# Reading a minibinder's interface with a DUF3558 protein

The target is a DUF3558 domain-containing protein from Labedaea rhizosphaerae, possibly a single domain of it: MSACSFGANGSGFRVHDVPGCMLTAAEVTRQSGLSMSSAVDAGAHTALPDGERLCVYSGPGRERVSVQVMLTDHDGAFAEQRKQLSTASDVSSVEVGDEAARGVTIRDFGSRITIVARVGAGYLRVDVDAPYALGTSAPVRAEHLANACVEAMTA

The starting binder has 64 residues: DIEELNALVGEHVWRLLDKVKSKKVAKEIEKLYKEFRKNAKNAAKWFKAYIKFLKKVQKVLKKD

Computed backbone of the complex, before any changes:
């Protein structure tokens, strides 16, 4: 029995290996509209599960972007994260990868727009956060960023 | 770099809070993180001032 079929799931996306930070801080700035000057590869600082990549972007303000990739979603992370998003506000389906949802989480220290997407056999999560309520263009900009990430992980 | 590590801590806190089920526990973690952010900001200011001081001393020593 071949395990190869697990990655296809009827998708036109083929995920390949990527560095911890697929995008530069400049590209994230362009896509998100938030000024980023630094990209930190979490894998360089802590052990991540095999096939997981996580990059956190920051700049002179307190806004941040994080990009998480799983090259193969062995543990159902997309399904779990999609389920967790059902408790967020402004939850909607968005056109990113094969299937994706976007939601907003409010905490005492800030707000976060989260996009979780199934991409081929893999998974993508993009978070955009600030110490304030993000403006009305931020959800669309987060989608643009997420689509740039899909292109980077499938090119 | 302290600012890069602070960004990583922030991401871990967001992810932790996504998994916490108790509203009371979540509120306590939020409070602790806000205190951490304040202390980390003060530490970063201190390090910046220290580096600036060292650069000025180096400049003065070149006159000697």
């Amino acid at each position: 029995m071949s395990a190869c079929s697990f990655g296809a799931n009827g998708s036109g996306f083929r995920v390949h290996d990527v560095p911890g930070c697929m995008l530069t801080a400049a590209e994230v700035t362009r896509q998100s509209g938030l000024s980023m000057s630094s990209a930190v590869d979490a894998g360089a600082h802590t052990a991540l599960p095999d096939g997981e990549r996580l990059c956190v972007y920051s700049g002179p303000g307190r806004e941040r972007v994080s990009v998480q990739v799983m090259l193969t979603d062995h543990d159902g992370a997309f399904a779990e994260q999609r389920k967790q998003l059902s408790t967020a506000s402004d939850v909607s389906s968005v056109e990113v990868g094969d299937e994706a949802a976007r939601g907003v989480t409010i905490r005492d220290f800030g707000s976060r727009i989260t996009i979780v997407a199934r991409v081929g056999a893999g998974y993508l999560r993009v978070d955009v956060d600030a110490p304030y309520a993000l403006g009305t263009s931020a959800p669309v900009r987060a989608e643009h960023l997420a689509n740039a990430c899909v292109e980077a992980m499938t090119a | 770099d302290i600012e890069e590590l602070n960004a990583l801590v922030g991401e871990h806190v967001w992810r932790l809070l996504d998994k916490v089920k108790s509203k009371k526990v979540a509120k306590e973690i939020e409070k602790l993180y806000k205190e951490f952010r304040k202390n980390a900001k003060n530490a970063a200011k201190w390090f910046k001032a220290y580096i600036k001081f060292l650069k000025k001393v180096q400049k003065v020593l070149k006159k000697d």

The site is mostly a face of β-strands. It includes a largely nonpolar patch (Val40, Ala42, His45, Val56), a loop carrying Asp108 and Phe109, and charged residues such as Arg62, Arg64, Arg107, Arg112, Arg125 and Asp127. The binder lays its first helix across the strands and its second against the loop. All structures and binding effects here are computed, and however plausible, none has been measured.

## 1. L5F+L8E

Binder Leu5 grazes the target's His45, while Leu8 rests on Val40, Ala42, His45 and Val56. With this candidate, binding is expected to fall far below that of the starting design.

No reliable pose emerges. Pushing a carboxylate into a nonpolar patch is a likely cause, though the bulkier Phe5 may contribute.

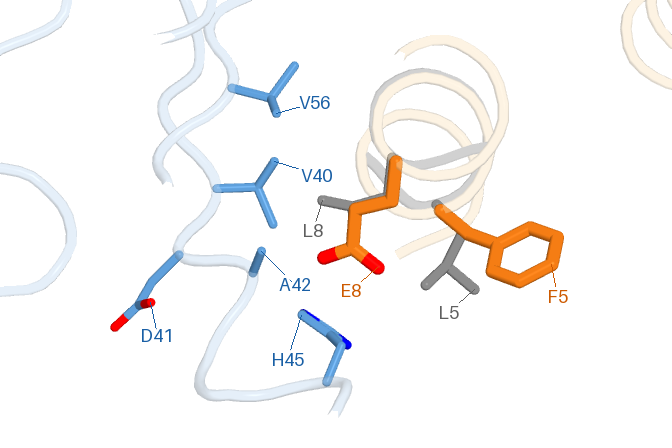
L8E and L5F overlaid on the earlier pose near target Val40, Ala42, His45 and Val56, with old side chains gray, new ones orange and target residues blue. In every panel, a dashed line is a polar contact in that particular model; some don't hold up in repeat predictions, and the text doesn't count them.

## 2. D18E+A26Q

Binder Asp18 forms salt bridges with the target's Arg107 and Arg125, and Ala26 just reaches Arg107. The candidate's predicted affinity rises above the starting design's, making it the current lead.

Glu18 keeps the Arg125 bridge and hydrogen-bonds to target Gln84 through its backbone. It lets go of Arg107, which Gln26 now hydrogen-bonds. Giving each arginine its own partner may explain the gain.

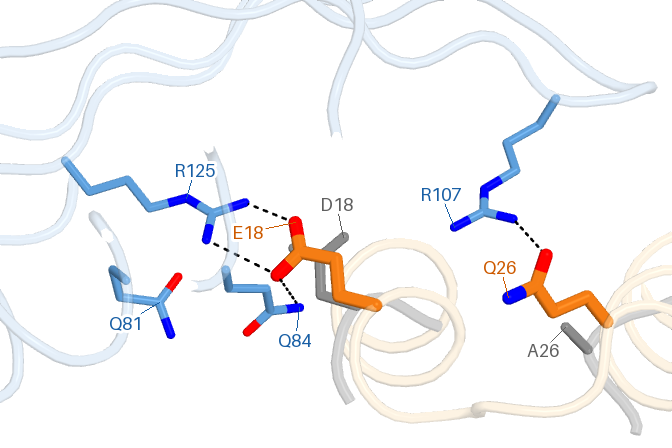
D18E and A26Q with target Gln84, Arg107 and Arg125.

## 3. E18Y+K19R

Binder Glu18 holds the target's Arg125 and Gln84, and Lys19 brushes Gln84. The modeled effect on the binder's grip: much looser.

The complex has no dependable pose. Tyrosine cannot replace the salt bridge, so losing an acid beside the target's arginines is a reasonable suspect, although Arg19 is not tested separately.

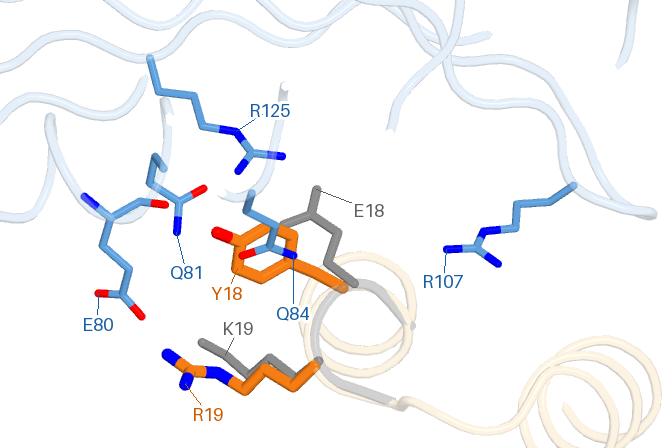
E18Y and K19R overlaid on the earlier pose near target Gln84, Arg107 and Arg125.

## 4. D1S

Asp1, at the binder's N-terminus, has no lasting contact with the target. The modeled complex suggests that D1S tightens binding, and it joins the current lead.

Ser1 makes no steady contact either, so the interface does not explain this gain.

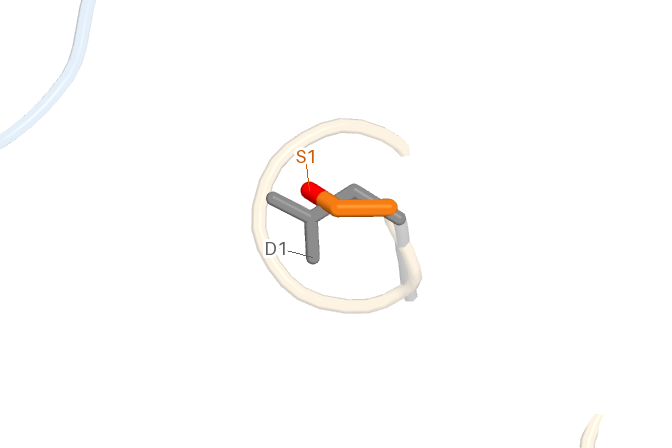
D1S, with no target residue near enough to draw.

## 5. A7V+L8M

Binder Ala7 lightly touches the target's Val40, Val56, Ser58 and Arg64, while Leu8 sits on Val40, Ala42 and His45. Binding is expected to decrease sharply relative to the current lead.

Val7 packs against Val56 and Arg64, but Met8 finds no stable contact, and binder Glu11 slips off Val56. Flexible methionine may fit the patch less well than branched leucine, or the larger Val7 may displace the helix.

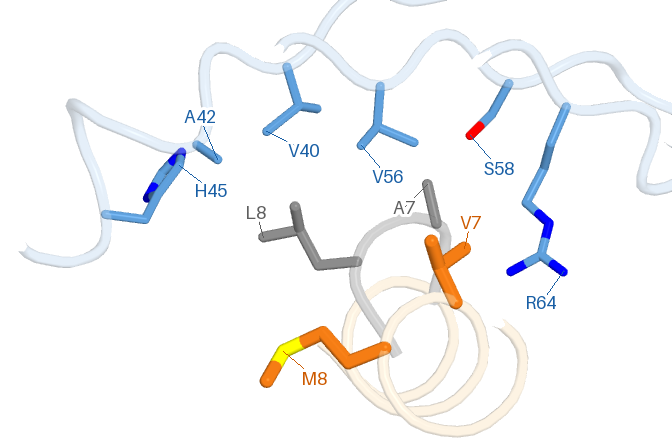
A7V and L8M with target Val40, Ala42, His45, Val56 and Arg64.

## 6. L8A+L17F+E30H

Besides Leu8 on its patch, this changes binder Leu17, which lies against the target's Arg107 and Phe109. It also changes Glu30, which salt-bridges Arg107 and hydrogen-bonds to the backbone of Asp108. Predicted affinity sinks far below the current lead's.

No convincing pose is found. A smaller side chain at 8, a larger one at 17 and a lost charge at 30 could each be responsible.

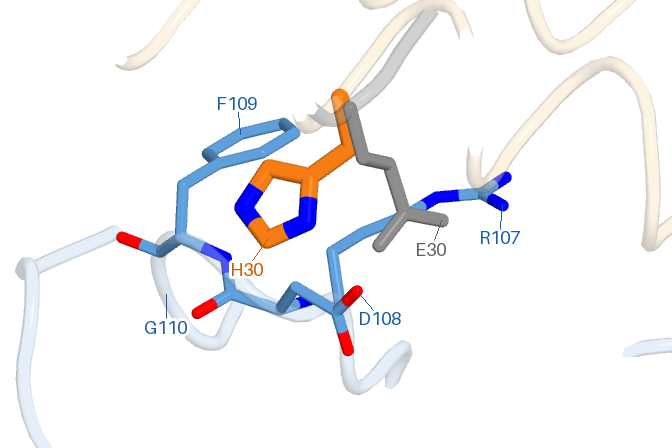
E30H overlaid on the earlier pose beside target Arg107, Asp108 and Phe109.

## 7. K34M+A43P

Binder Lys34 leans on the target's Asp108 and Phe109, while Ala43, in the third helix, has no steady target contact. The predicted hold is tighter, and both changes enter the current lead.

Met34 touches the same two residues, and its uncharged side chain may suit the phenyl ring better. Binder Glu18 also gains another hydrogen bond to target Gln84. Pro43 stays off the interface, but an effect through the fold remains possible.

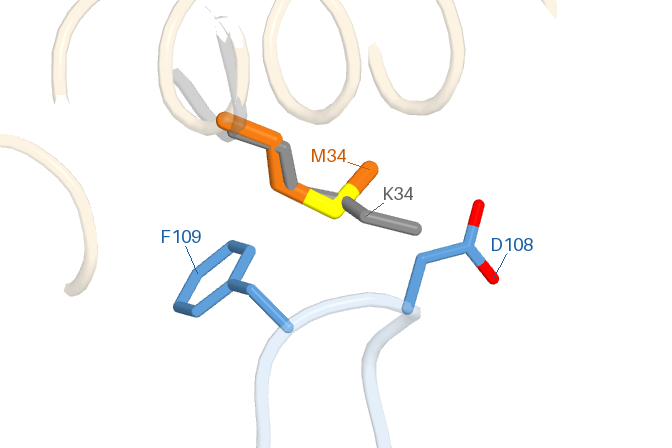
K34M beside target Asp108 and Phe109.

## 8. G10N+W14L+Y33V

Binder Gly10 skims the target's Arg64, and Tyr33 hydrogen-bonds to Arg64 while packing on Phe109. Trp14 nestles among Thr105, Arg107, Phe109, Gly110, Ser111, Arg112 and Asp129. Modeling suggests that this trio greatly loosens binding.

The binder no longer settles into a reliable pose. Leucine probably cannot fill the broad indole's place, though removing Tyr33's ring and enlarging position 10 may also matter.

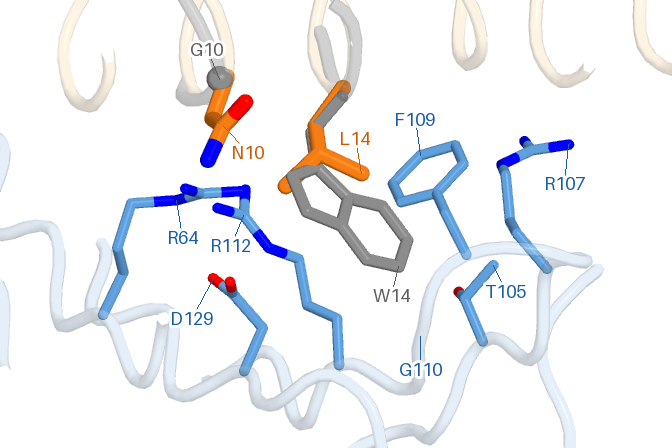
W14L and G10N overlaid on the earlier pose near target Arg64, Arg107, Phe109, Arg112 and Asp129.

## 9. E4Y+L8M+E11T

Binder Glu4 and Leu8 both touch the target's Val40. Glu11 packs on Val56, hydrogen-bonds to Ser66 and salt-bridges Arg112. Binding is expected to drop steeply from the current lead.

The binder adopts a different pose, with Tyr4 on Val40 and His45, Thr11 hydrogen-bonded to Arg64, and Met8 again without a steady partner. These new contacts apparently cannot make up for those lost at 8 and 11.

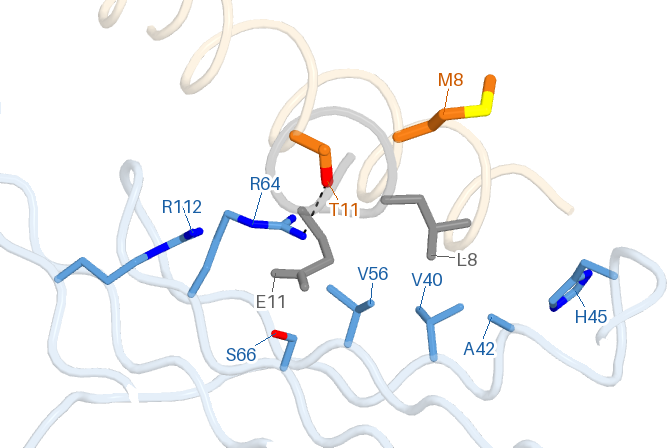
E11T and L8M with target Val40, Val56, Arg64, Ser66 and Arg112.

## 10. E4K+L8N

Binder Glu4 rests on the target's Val40, and Leu8 on Val40, Ala42 and His45. The candidate's affinity probably falls well below the current lead's.

Lys4 only grazes Val40 and His45, Asn8 disengages, and binder Glu11 loses Val56 and Ser66. Every replacement of Leu8 so far accompanies a large predicted loss. That suggests both its shape and its hydrophobicity matter, although it is never changed alone.

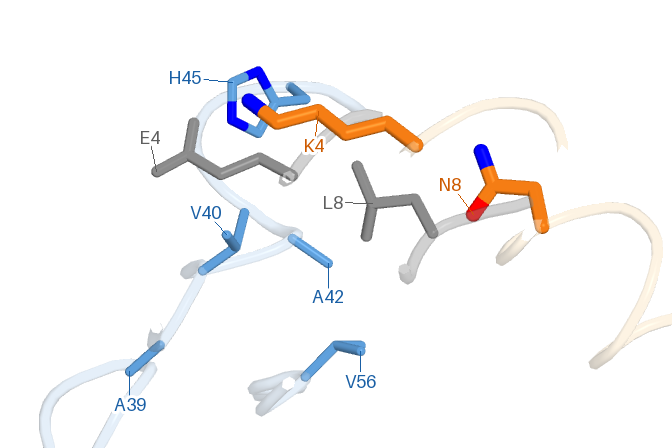
L8N and E4K with target Val40, Ala42, His45 and Val56.

## 11. E3T+E18D

Binder Glu3 brushes the target's Ser58, while Glu18 engages Gln84 and Arg125. The modeled grip is neither clearly tighter nor looser, so the current lead stays.

Thr3 just reaches target Ser38. Asp18 gives up Gln84 but bridges both Arg107 and Arg125, which looks like an even trade. This hints that Gln26 may have mattered more than Glu18 in candidate 2.

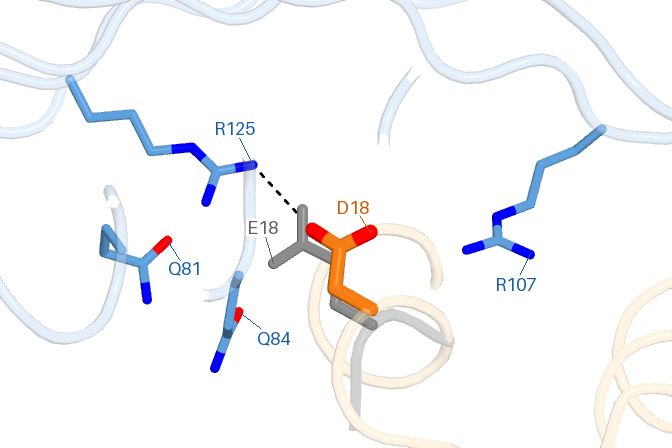
E18D with target Gln84, Arg107 and Arg125.

## 12. E18D+R37Q

Glu18, the binder's partner for target Gln84 and Arg125, is shortened again. The other change is at Arg37, which packs against the target's like-charged Arg62. The model suggests essentially unchanged binding, and neither change is kept.

Asp18 again bridges both arginines, and Gln37 only skims Arg62 and Phe109. Either acid seems acceptable at 18, and removing the charge at 37 brings no evident gain in this pairing.

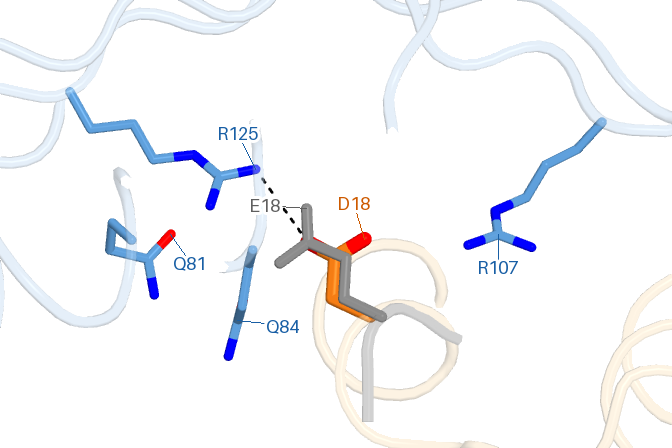
E18D near target Gln81, Gln84, Arg107 and Arg125.

## 13. N6S+E30K+N42D

Binder Asn6 lightly touches the target's Arg64, Asn42 has no steady contact, and Glu30 grips Arg107 and the adjoining loop. Binding is expected to be much weaker than the current lead's.

No trustworthy pose results. Lys30 would put a positive charge beside Arg107 in place of a salt bridge. Along with candidate 6, this points to a need for the acid, though both carry other changes.

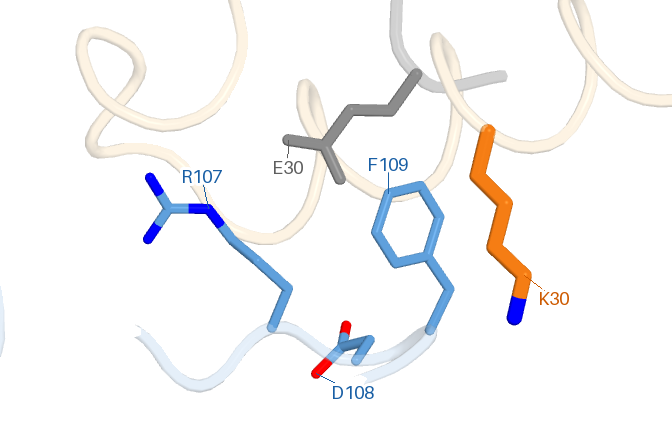
E30K overlaid on the earlier pose beside target Arg107, Asp108 and Phe109.

## 14. E3L+R37Q+K41E

Binder Glu3 barely reaches the target's Ser58, while Arg37 and Lys41 both place positive charge near Arg62. Predicted affinity rises, and all three changes pass into the current lead.

Leu3 packs on Ser58. Gln37 lies against Arg62 and hydrogen-bonds to it through the binder's backbone, while Glu41 only grazes it. Reduced repulsion and added packing plausibly help, but no single change can take the credit.

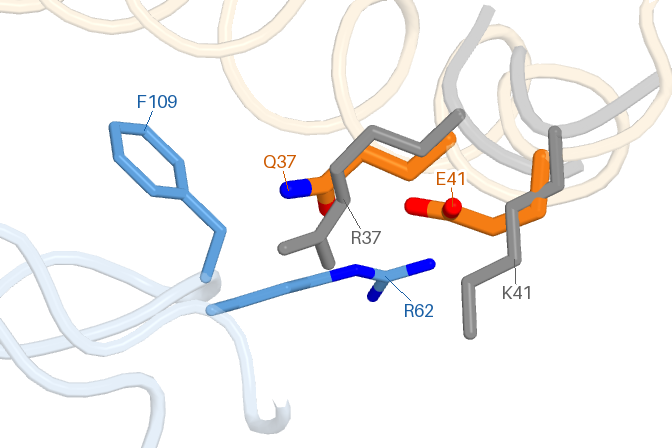
R37Q and K41E with target Arg62 and Phe109.

## 15. L3Q+L32I

Binder Leu3 sits on the target's Ser58, and Leu32 has no lasting target contact. The computed hold is about the same, leaving the current lead in place.

Gln3 hydrogen-bonds to target Ser37 and Ser58, and Ile32 stays off the interface. Meanwhile, binder Asn6 and Tyr33 lose their hydrogen bonds to target Arg64, so gains and losses may cancel.

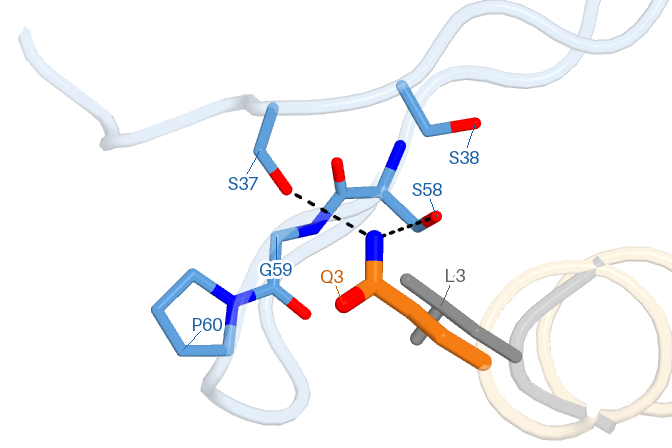
L3Q with target Ser37, Ser38 and Ser58.

## 16. R15K+Y33F+Q37M

Binder Arg15 hydrogen-bonds to the target's Gln68 and packs on Arg125. Tyr33 contacts Arg64 and Phe109, and Gln37 contacts Arg62. Modeling suggests far looser binding than with the current lead.

No credible pose remains. The changes look mild, but together they remove a guanidinium, a hydroxyl and an amide from a polar interface. Their separate costs are unknown.

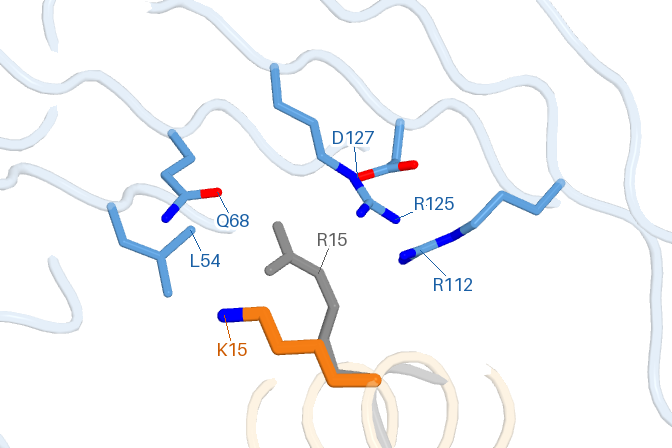
R15K overlaid on the earlier pose near target Gln68, Arg112, Arg125 and Asp127.

## What the predictions favor

The best design is candidate 14, which carries D1S+E3L+D18E+A26Q+K34M+R37Q+K41E+A43P. It has a confidently modeled interface and is predicted to bind far better than the start.

Its sequence is: SILELNALVGEHVWRLLEKVKSKKVQKEIEKLYMEFQKNAENPAKWFKAYIKFLKKVQKVLKKD

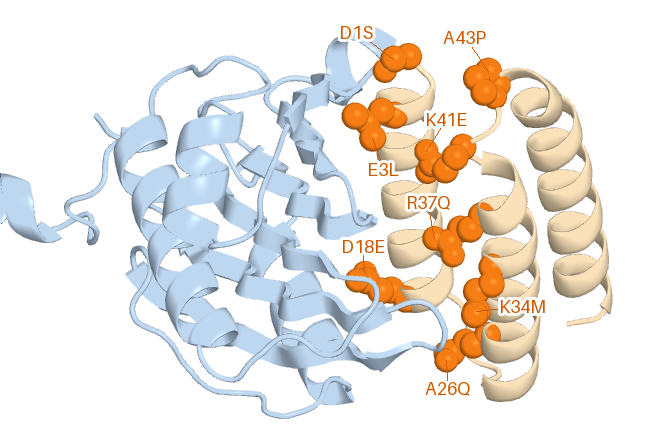
The final complex, with the target pale blue, the binder pale orange and side chains that differ from the start as orange spheres.

On the binder's first helix, the predictions favor leucine at 8 for the target's Val40, Ala42 and His45, and tryptophan at 14 for the pocket beside Phe109. They also favor keeping Glu11 for Ser66 and Arg112, Arg15 for Gln68, and Leu17 against Arg107 and Phe109. Position 18 appears to need an acid of either length for Arg125, while position 3 accepts leucine or glutamine.

On the second helix, they favor Gln26 and Glu30 facing the target's Arg107, with Tyr33 and Met34 around Phe109. Most of these preferences are inferred from grouped changes. The things to avoid are replacing Leu8, shrinking the aromatic residues at 14 and 33, removing the acids at 11, 18 and 30, and crowding positive charge against the target's Arg62 or Arg107.